# Nanobody substitutions against a Bacteroidota RidA family protein

The target was a RidA family protein from Bacteroidota, possibly a single domain of it. Its binding site combined helical, strand and loop residues into a hydrophobic patch with a polar rim.

Target sequence: MDANGQPSSADMRTQLLLTINNLEELIKSAGYDCKGIVRLNVYTTSVQDFFSTCMEVYQDFLHKHGIKQATPLLEVKGLFATLTVELEATVVR

Starting nanobody (VHH) sequence: EVQLVESGGGLVQAGGSLRLSCVASGITDIIDLWAWYRQPPGNERDWVATILGESPYYADSVKGRFTVSRDNAKNTLYLQMNSLEPEDTATYYCWDWDNQIWGQGTLVTVSS

Backbone model:
Amino acid sequence: MDANGQPSSADMRTQLLLTINNLEELIKSAGYDCKGIVRLNVYTTSVQDFFSTCMEVYQDFLHKHGIKQATPLLEVKGLFATLTVELEATVVR
Amino acid sequence: EVQLVESGGGLVQAGGSLRLSCVASGITDIIDLWAWYRQPPGNERDWVATILGESPYYADSVKGRFTVSRDNAKNTLYLQMNSLEPEDTATYYCWDWDNQIWGQGTLVTVSS
Repeated sequence: MDANGQPSSADMRTQLLLTINNLEELIKSAGYDCKGIVRLNVYTTSVQDFFSTCMEVYQDFLHKHGIKQATPLLEVKGLFATLTVELEATVVR
Repeated sequence: EVQLVESGGGLVQAGGSLRLSCVASGITDIIDLWAWYRQPPGNERDWVATILGESPYYADSVKGRFTVSRDNAKNTLYLQMNSLEPEDTATYYCWDWDNQIWGQGTLVTVSS
């Protein structure tokens, strides 16, 4: 999702950067901290593209917040509209 | 404690072949997703190949030349590298997604 809540038509690396930013803001606005993430699912329309273009961005996000929990990676046929990657977090205090 | 140890690197002439191994120790479950990355001299680390369960994935630059495989009985990940080119020169690292752990690396040098 871009800053206006519209699906992004950008490449997967750019979509991941936007998704991370939105997730960080959502967690903060709900009164939580990303270091409290205990499960982080990654959904992608292409594991090939994810490994090729997204791993550095994803690893930086995990490192930034000290996230050490298992992070399932799931390949799906499609996501909402033009999205190619999506994150789902479970956060505790 | 989970540890990954790569081996099989060395000096090889262009057009040659090498097989790398990554042995995992200290694990309690089979590693489901693990991968090879490489770091060319003076450059950032690049993705090479991943095996997720039984499904292999490859960077475009190595497709058709490299084969990733696994032997779960030995807790070992392999990378068979054929038709090596000087551009394949790098330190090759094993990566365990499940435990978020890197190996120490093994150097591959491909001479012309």

Residues were numbered sequentially along each chain, not by an antibody scheme. All structures and binding effects were computed, and only experiments could confirm them.

In the starting model, binder Trp97 in CDR3 lay against target Phe50, Met55, Tyr58 and Leu73 and hydrogen-bonded to the backbone of Thr71. Binder Leu33, Trp47 and Thr50 touched target Phe51, while binder Tyr37 and Trp95 met target Met55. Each variant was made from the current lead, initially this design, and compared with it.

1. Ala59Tyr in CDR2 left the modelled interaction about as strong as before. Alanine had grazed target Gln48, and the much larger tyrosine still only skimmed Gln48 and Ser52, suggesting a peripheral position. Binder Trp97 gained contact with target Phe51, but the substitution was not kept.

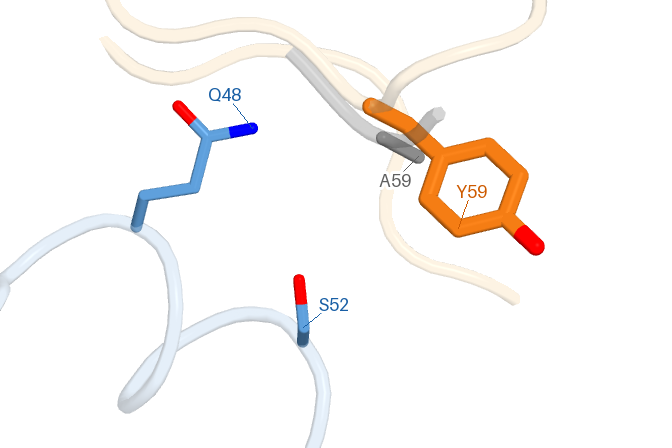
Ala59Tyr near target Gln48 and Ser52, with the old side chain gray, the new one orange and target residues blue. In every panel, a dashed line is a polar contact in that particular model; the text goes by what most predictions agree on, which may be fewer bonds.

2. With Leu33Thr in CDR1, the modelled interaction got stronger, and this variant became the current lead. Leucine had rested on target Phe51 and Leu73, whereas threonine only brushed Phe51. However, binder Ala35 and Tyr37 now reached target Phe51, and binder Leu52 reached target Leu73. The shorter side chain may have let its neighbors settle closer.

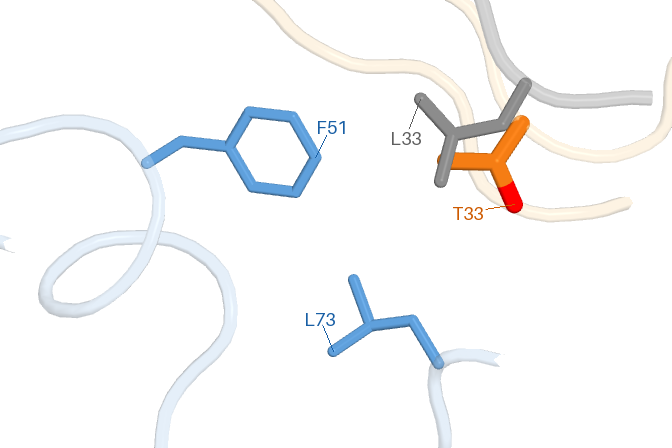
Leu33Thr beside target Phe51 and Leu73.

3. Leu52Tyr in CDR2 made little difference to the modelled interaction and was set aside. Leucine had touched target Leu73; tyrosine covered Val47, Leu73 and Glu75 and hydrogen-bonded to the backbones of the last two. These and other gains were possibly offset, since binder Tyr37 lost its packing and hydrogen bond with target Phe51, and binder Tyr57 its packing against target Glu75.

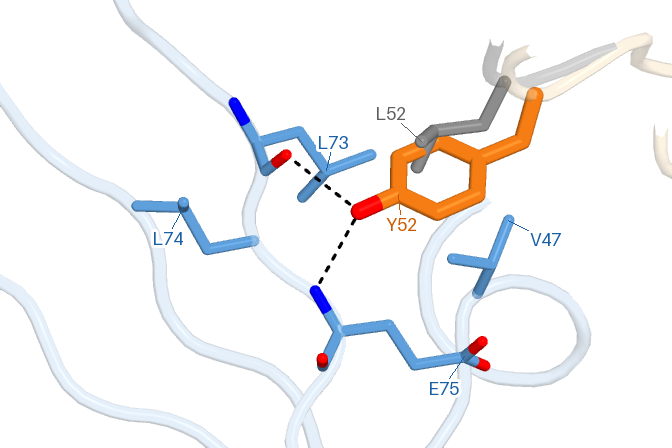
Leu52Tyr with target Val47, Leu73, Leu74 and Glu75.

4. Thr33Trp, Thr50Ile and Tyr57Asn together made the modelled interaction far weaker and were discarded. Previously, binder Thr33 had grazed target Phe51, Thr50 had touched target Val47 and Phe51, and Tyr57 had contacted target Val47 and hydrogen-bonded to Glu75. The variant could not be placed reliably. Crowding around target Phe51 was plausible, but no single substitution could be blamed.

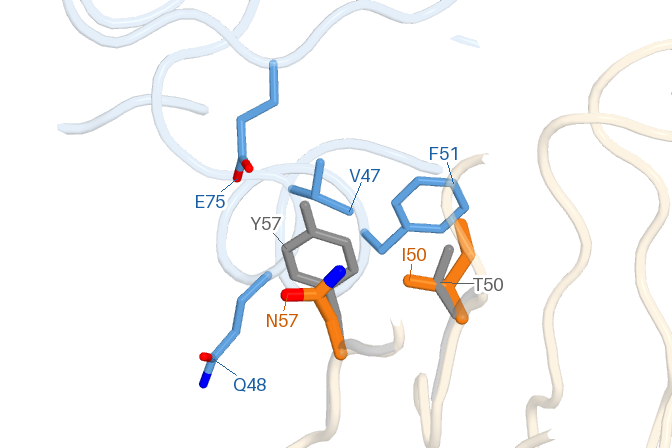
Tyr57Asn and Thr50Ile, overlaid on the earlier pose, with target Val47, Gln48, Phe51 and Glu75.

5. Thr33Ser weakened the modelled interaction, so threonine stayed. Serine lacked even threonine's light touch on target Phe51. Binder Ala35 and Tyr37 also stopped packing against that ring, and binder Leu52 left target Leu73. Smaller was thus not always better: threonine's methyl group may have helped support the surrounding fit.

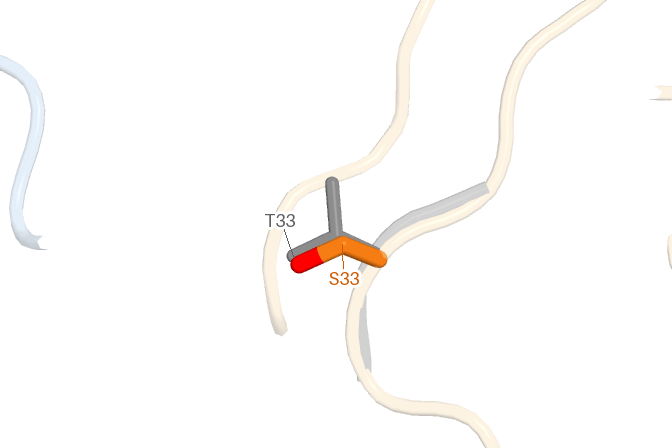
Thr33Ser, with the old binder overlaid on the new pose and no target residue close enough to draw.

6. Ser55Arg in CDR2 strengthened the modelled interaction and joined the current lead. Serine had made no consistent target contact, while arginine just reached target Glu75. A long, positively charged side chain near this carboxylate probably added electrostatic attraction, even with little direct contact.

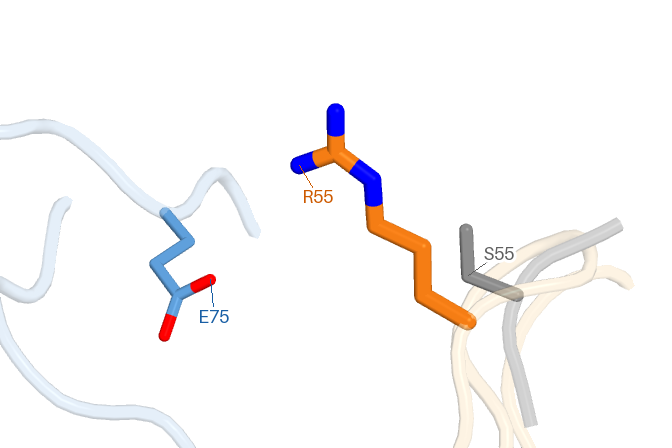
Ser55Arg near target Glu75.

7. After Thr50Leu in CDR2, the modelled interaction got weaker, and the current lead stood. Both side chains lay against target Val47 and Phe51, and binder Tyr58 gained a backbone hydrogen bond to target Gln48. Leucine was a reasonable chemical match for those nonpolar partners, and the contacts did not explain the decline.

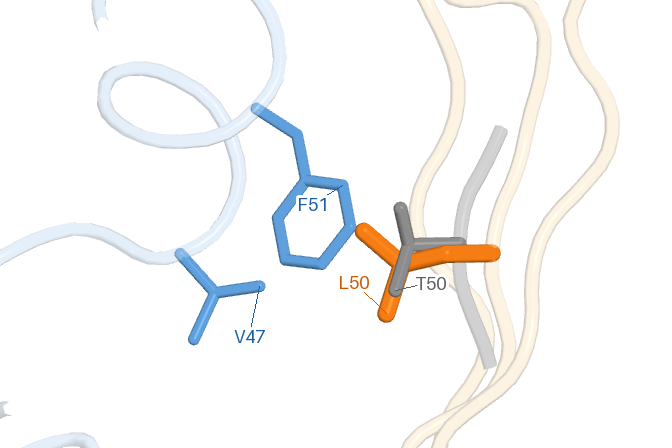
Thr50Leu beside target Val47 and Phe51.

8. Combining Ala35His, Tyr57Asn and Trp97Asp left the modelled interaction much weaker, and none was kept. No dependable binding arrangement emerged. Binder Ala35 had touched target Phe51, Tyr57 had met target Val47 and Glu75, and Trp97 had nestled among target Val42, Phe50, Phe51, Met55, Tyr58 and Leu73. Replacing that indole with a carboxylate was probably costly, although its effect was not isolated.

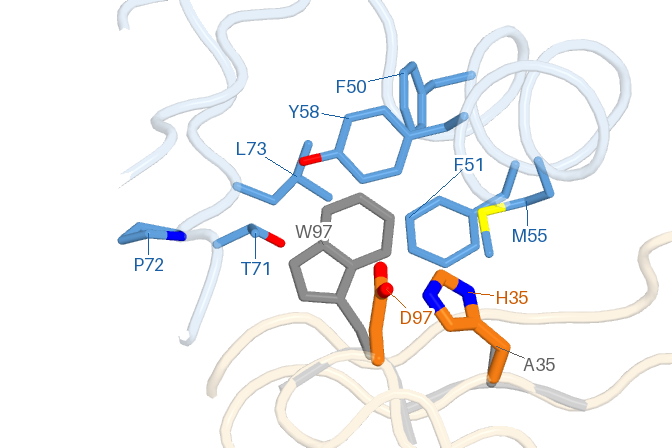
Trp97Asp and Ala35His, overlaid on the earlier pose, with target residues including Phe50, Phe51, Met55 and Leu73.

9. Thr33Arg, Thr50Glu and Ala59Val sharply weakened the modelled interaction and were dropped. Both threonines had bordered target Phe51, and the alanine had skimmed target Gln48. The new contacts were unknown because the variant's placement was uncertain. Two charged groups may have been hard to bury against a nonpolar surface.

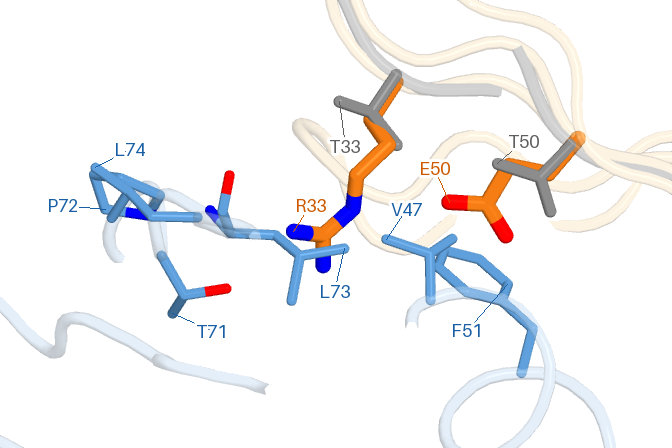
Thr50Glu and Thr33Arg, overlaid on the earlier pose, with target residues including Val47, Phe51 and Leu73.

10. With Asp98Ser in CDR3, the modelled interaction held about steady, and aspartate was retained. A glancing contact with target Ala70 gave way to one with Gln69. Binder Tyr58 gained a backbone hydrogen bond to target Gln48, perhaps balancing the loss of binder Ala35's packing and Tyr37's hydrogen bond at target Phe51.

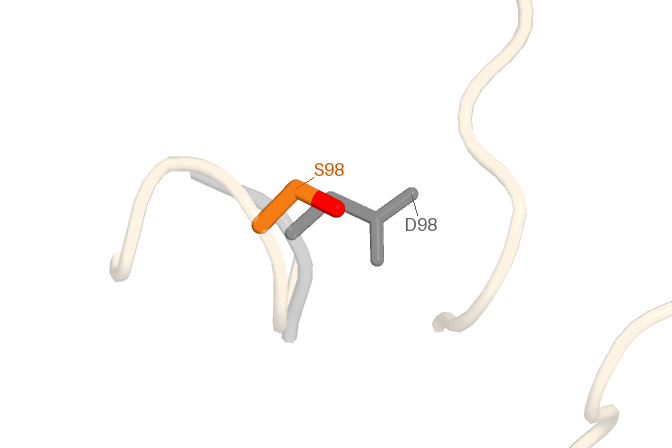
Asp98Ser, with no target residue close enough to draw.

11. Ala35Glu, Asp98Ser and Gln100Tyr gave a far weaker modelled interaction and were not adopted. The original residues had met target Phe51, Ala70 (lightly) and Leu62, respectively; the variant had no trustworthy placement. Since Asp98Ser alone had been neutral, suspicion fell on a charge beside target Phe51, extra bulk at binder position 100, or the combination.

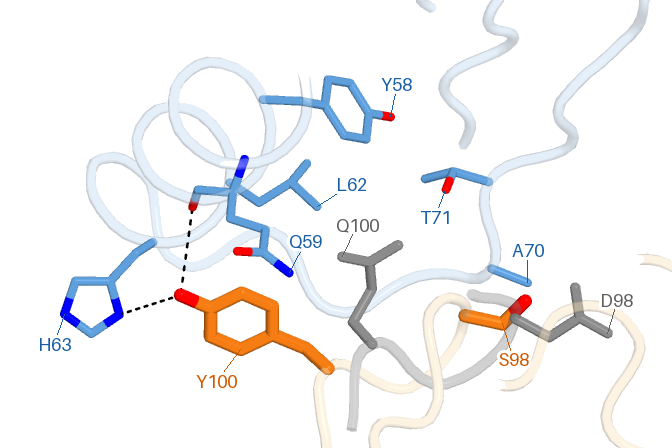
Gln100Tyr and Asp98Ser with target Tyr58, Gln59, Leu62, His63, Ala70 and Thr71.

12. Gln100Asn in CDR3 made the modelled interaction weaker, so glutamine remained. The shorter amide contacted target Gln59 instead of Leu62, and the binder shifted. New contacts formed, including binder Tyr57 with target Phe51, but binder Ala35 and Tyr37 lost their packing there and Trp47 left target Ser52. Glutamine's reach may have steadied the more favorable orientation.

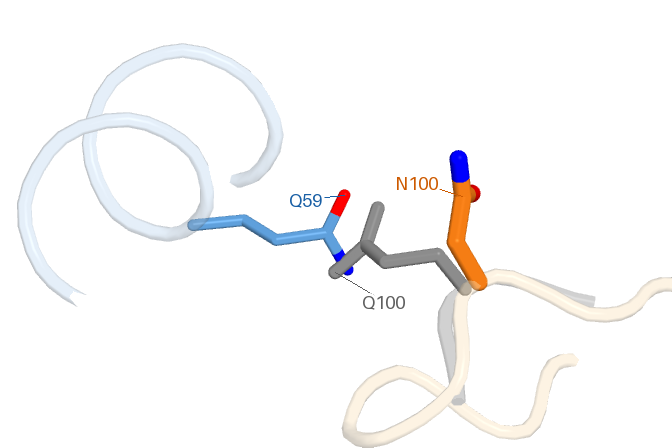
Gln100Asn near target Gln59, with the old binder overlaid on the new pose.

13. When Thr50Leu, Leu52Tyr and Tyr57Met were combined, the modelled interaction got stronger, and all three entered the current lead. Binder Leu50 kept threonine's partners, target Val47 and Phe51. Binder Tyr52 extended beyond target Leu73 to Val47 and Glu75, hydrogen-bonding to the Leu73 and Glu75 backbones. Binder Met57 kept target Val47 but exchanged Glu75 for Gln48. Binder Thr33 and Trp95 gained packing against target Phe51, while binder Asp60 lost its hydrogen bond to target Gln48. Neither Thr50Leu nor Leu52Tyr had helped alone, so flexible methionine may have accommodated them, but Tyr57Met was never tested separately.

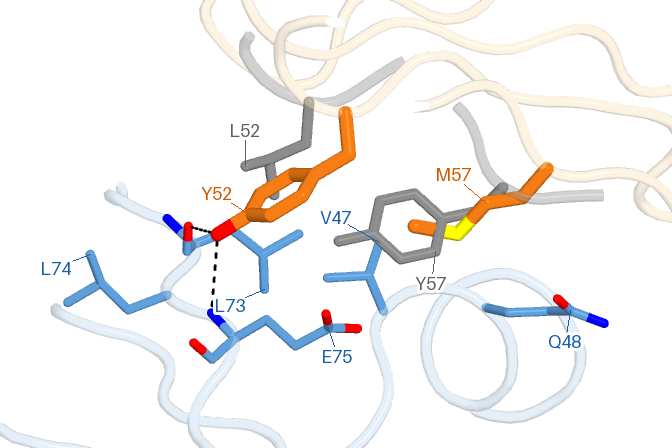
Leu52Tyr and Tyr57Met with target Val47, Gln48, Leu73, Leu74 and Glu75.

14. Ala35Thr in CDR1 greatly weakened the modelled interaction and was rejected. Like alanine, threonine touched target Phe51, but binder Trp95 lost that ring and binder Tyr52 lost its packing against target Leu73. A new contact between binder Trp97 and target Thr71 did not compensate. The branched side chain may have been too large for this spot.

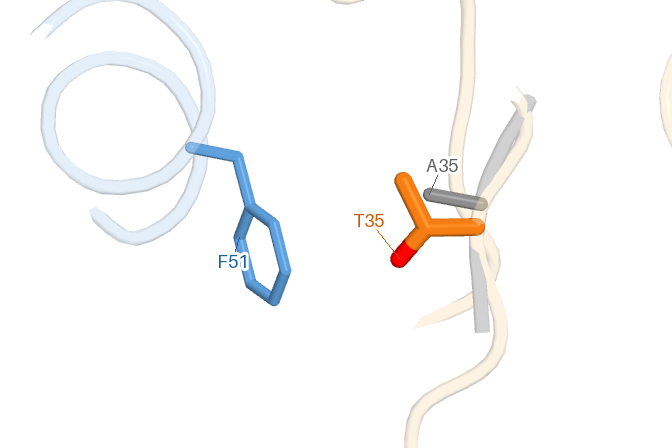
Ala35Thr beside target Phe51.

15. Tyr58Ile in the binder's CDR2 left the modelled interaction essentially unchanged and was not carried forward. Both residues only brushed target Gln48, suggesting that the aromatic ring contributed little.

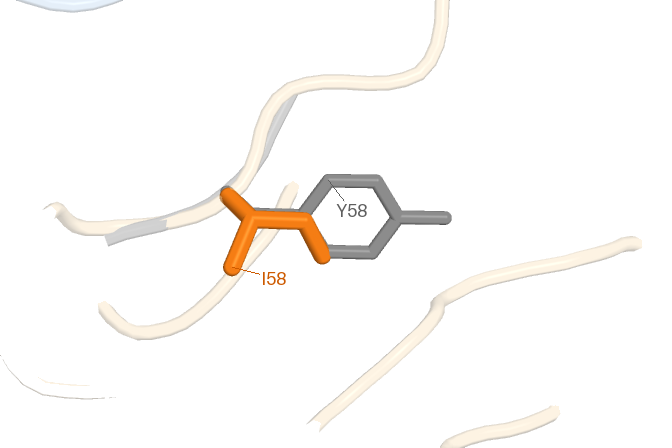
Binder Tyr58Ile, with no target residue near enough to show.

16. Binder Tyr58Leu produced no appreciable change in the modelled interaction, and the current lead stood. Leucine grazed target Gln48 as tyrosine had. Binder Met57 lost contact with target Val47 at no evident cost.

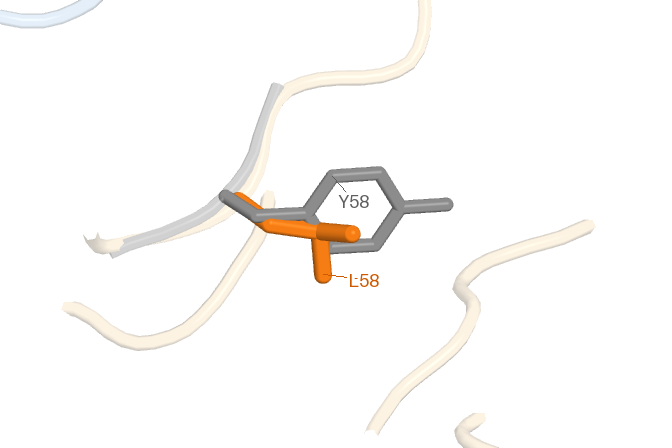
Binder Tyr58Leu, with no target residue within drawing range.

17. With Met57Phe in CDR2, the modelled interaction became far weaker, so methionine was kept. Both side chains contacted target Val47 and Gln48. However, binder Ala35 and Tyr37 lost their packing against target Phe51, and Tyr37's hydrogen bond to its backbone disappeared. The rigid ring may have fitted poorly alongside binder Leu50 and Tyr52, disturbing the wider interface.

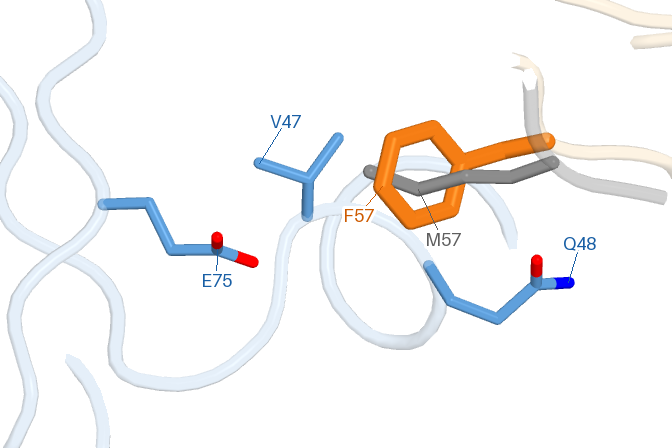
Met57Phe with target Val47, Gln48 and Glu75.

18. Following binder Tyr58His, the modelled interaction stayed about level, and tyrosine remained. Histidine made the same marginal contact with target Gln48, consistent with a position largely indifferent to side-chain chemistry.

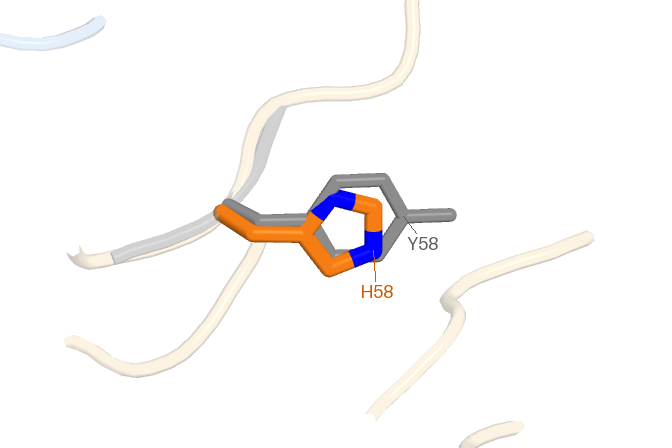
Binder Tyr58His, with no target residue close enough to appear.

19. Trp95Met in CDR3 left the modelled interaction much the same and was not adopted. Tryptophan had touched target Phe51, Met55 and Gln59, whereas methionine kept only Met55. A new hydrogen bond from binder Gln100 to target Gln59 may have made up for the smaller footprint.

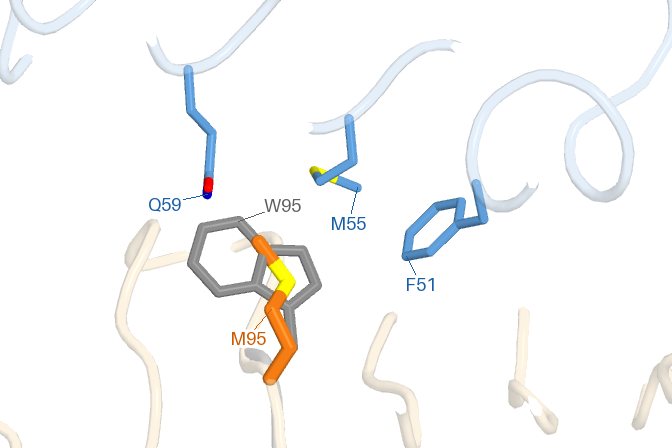
Trp95Met with target Phe51, Met55 and Gln59.

The best design overall was variant 13, carrying Leu33Thr, Thr50Leu, Leu52Tyr, Ser55Arg and Tyr57Met. Its modelled interaction was far stronger than the starting design's, and its interface was predicted with moderate confidence.

Final sequence: EVQLVESGGGLVQAGGSLRLSCVASGITDIIDTWAWYRQPPGNERDWVALIYGERPMYADSVKGRFTVSRDNAKNTLYLQMNSLEPEDTATYYCWDWDNQIWGQGTLVTVSS

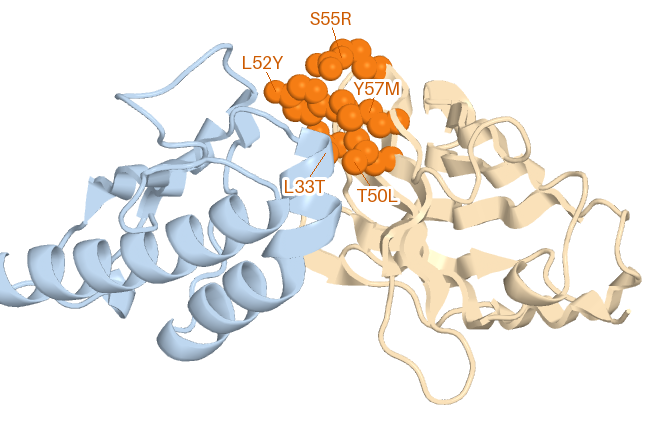
The final complex, with the target pale blue, the binder pale orange and side chains differing from the start as orange spheres.

The predictions favored a snug, uncharged surface around target Phe51, formed by binder Thr33, Ala35, Tyr37, Trp47, Leu50, Trp95 and Trp97. The large indole of Trp97 covered much of the hydrophobic patch, while smaller residues suited CDR1: threonine outperformed leucine and serine at 33, and alanine outperformed threonine at 35. Binder Tyr37, Tyr52 and Trp97 paired aromatic packing with hydrogen bonds to the target backbone.

Near target Val47, the models preferred binder Leu50, Tyr52 and flexible Met57 as a set. At the rim they favored positive Arg55, which formed a salt bridge with target Glu75 in the final model, and glutamine over asparagine at binder position 100. Binder positions 58, 59, 95 and 98 tolerated the single substitutions tried. The predictions argued against enlarging Ala35 or placing phenylalanine at 57. Less certainly, because those substitutions came in groups, they also disfavored replacing Trp97 or putting charges against target Phe51.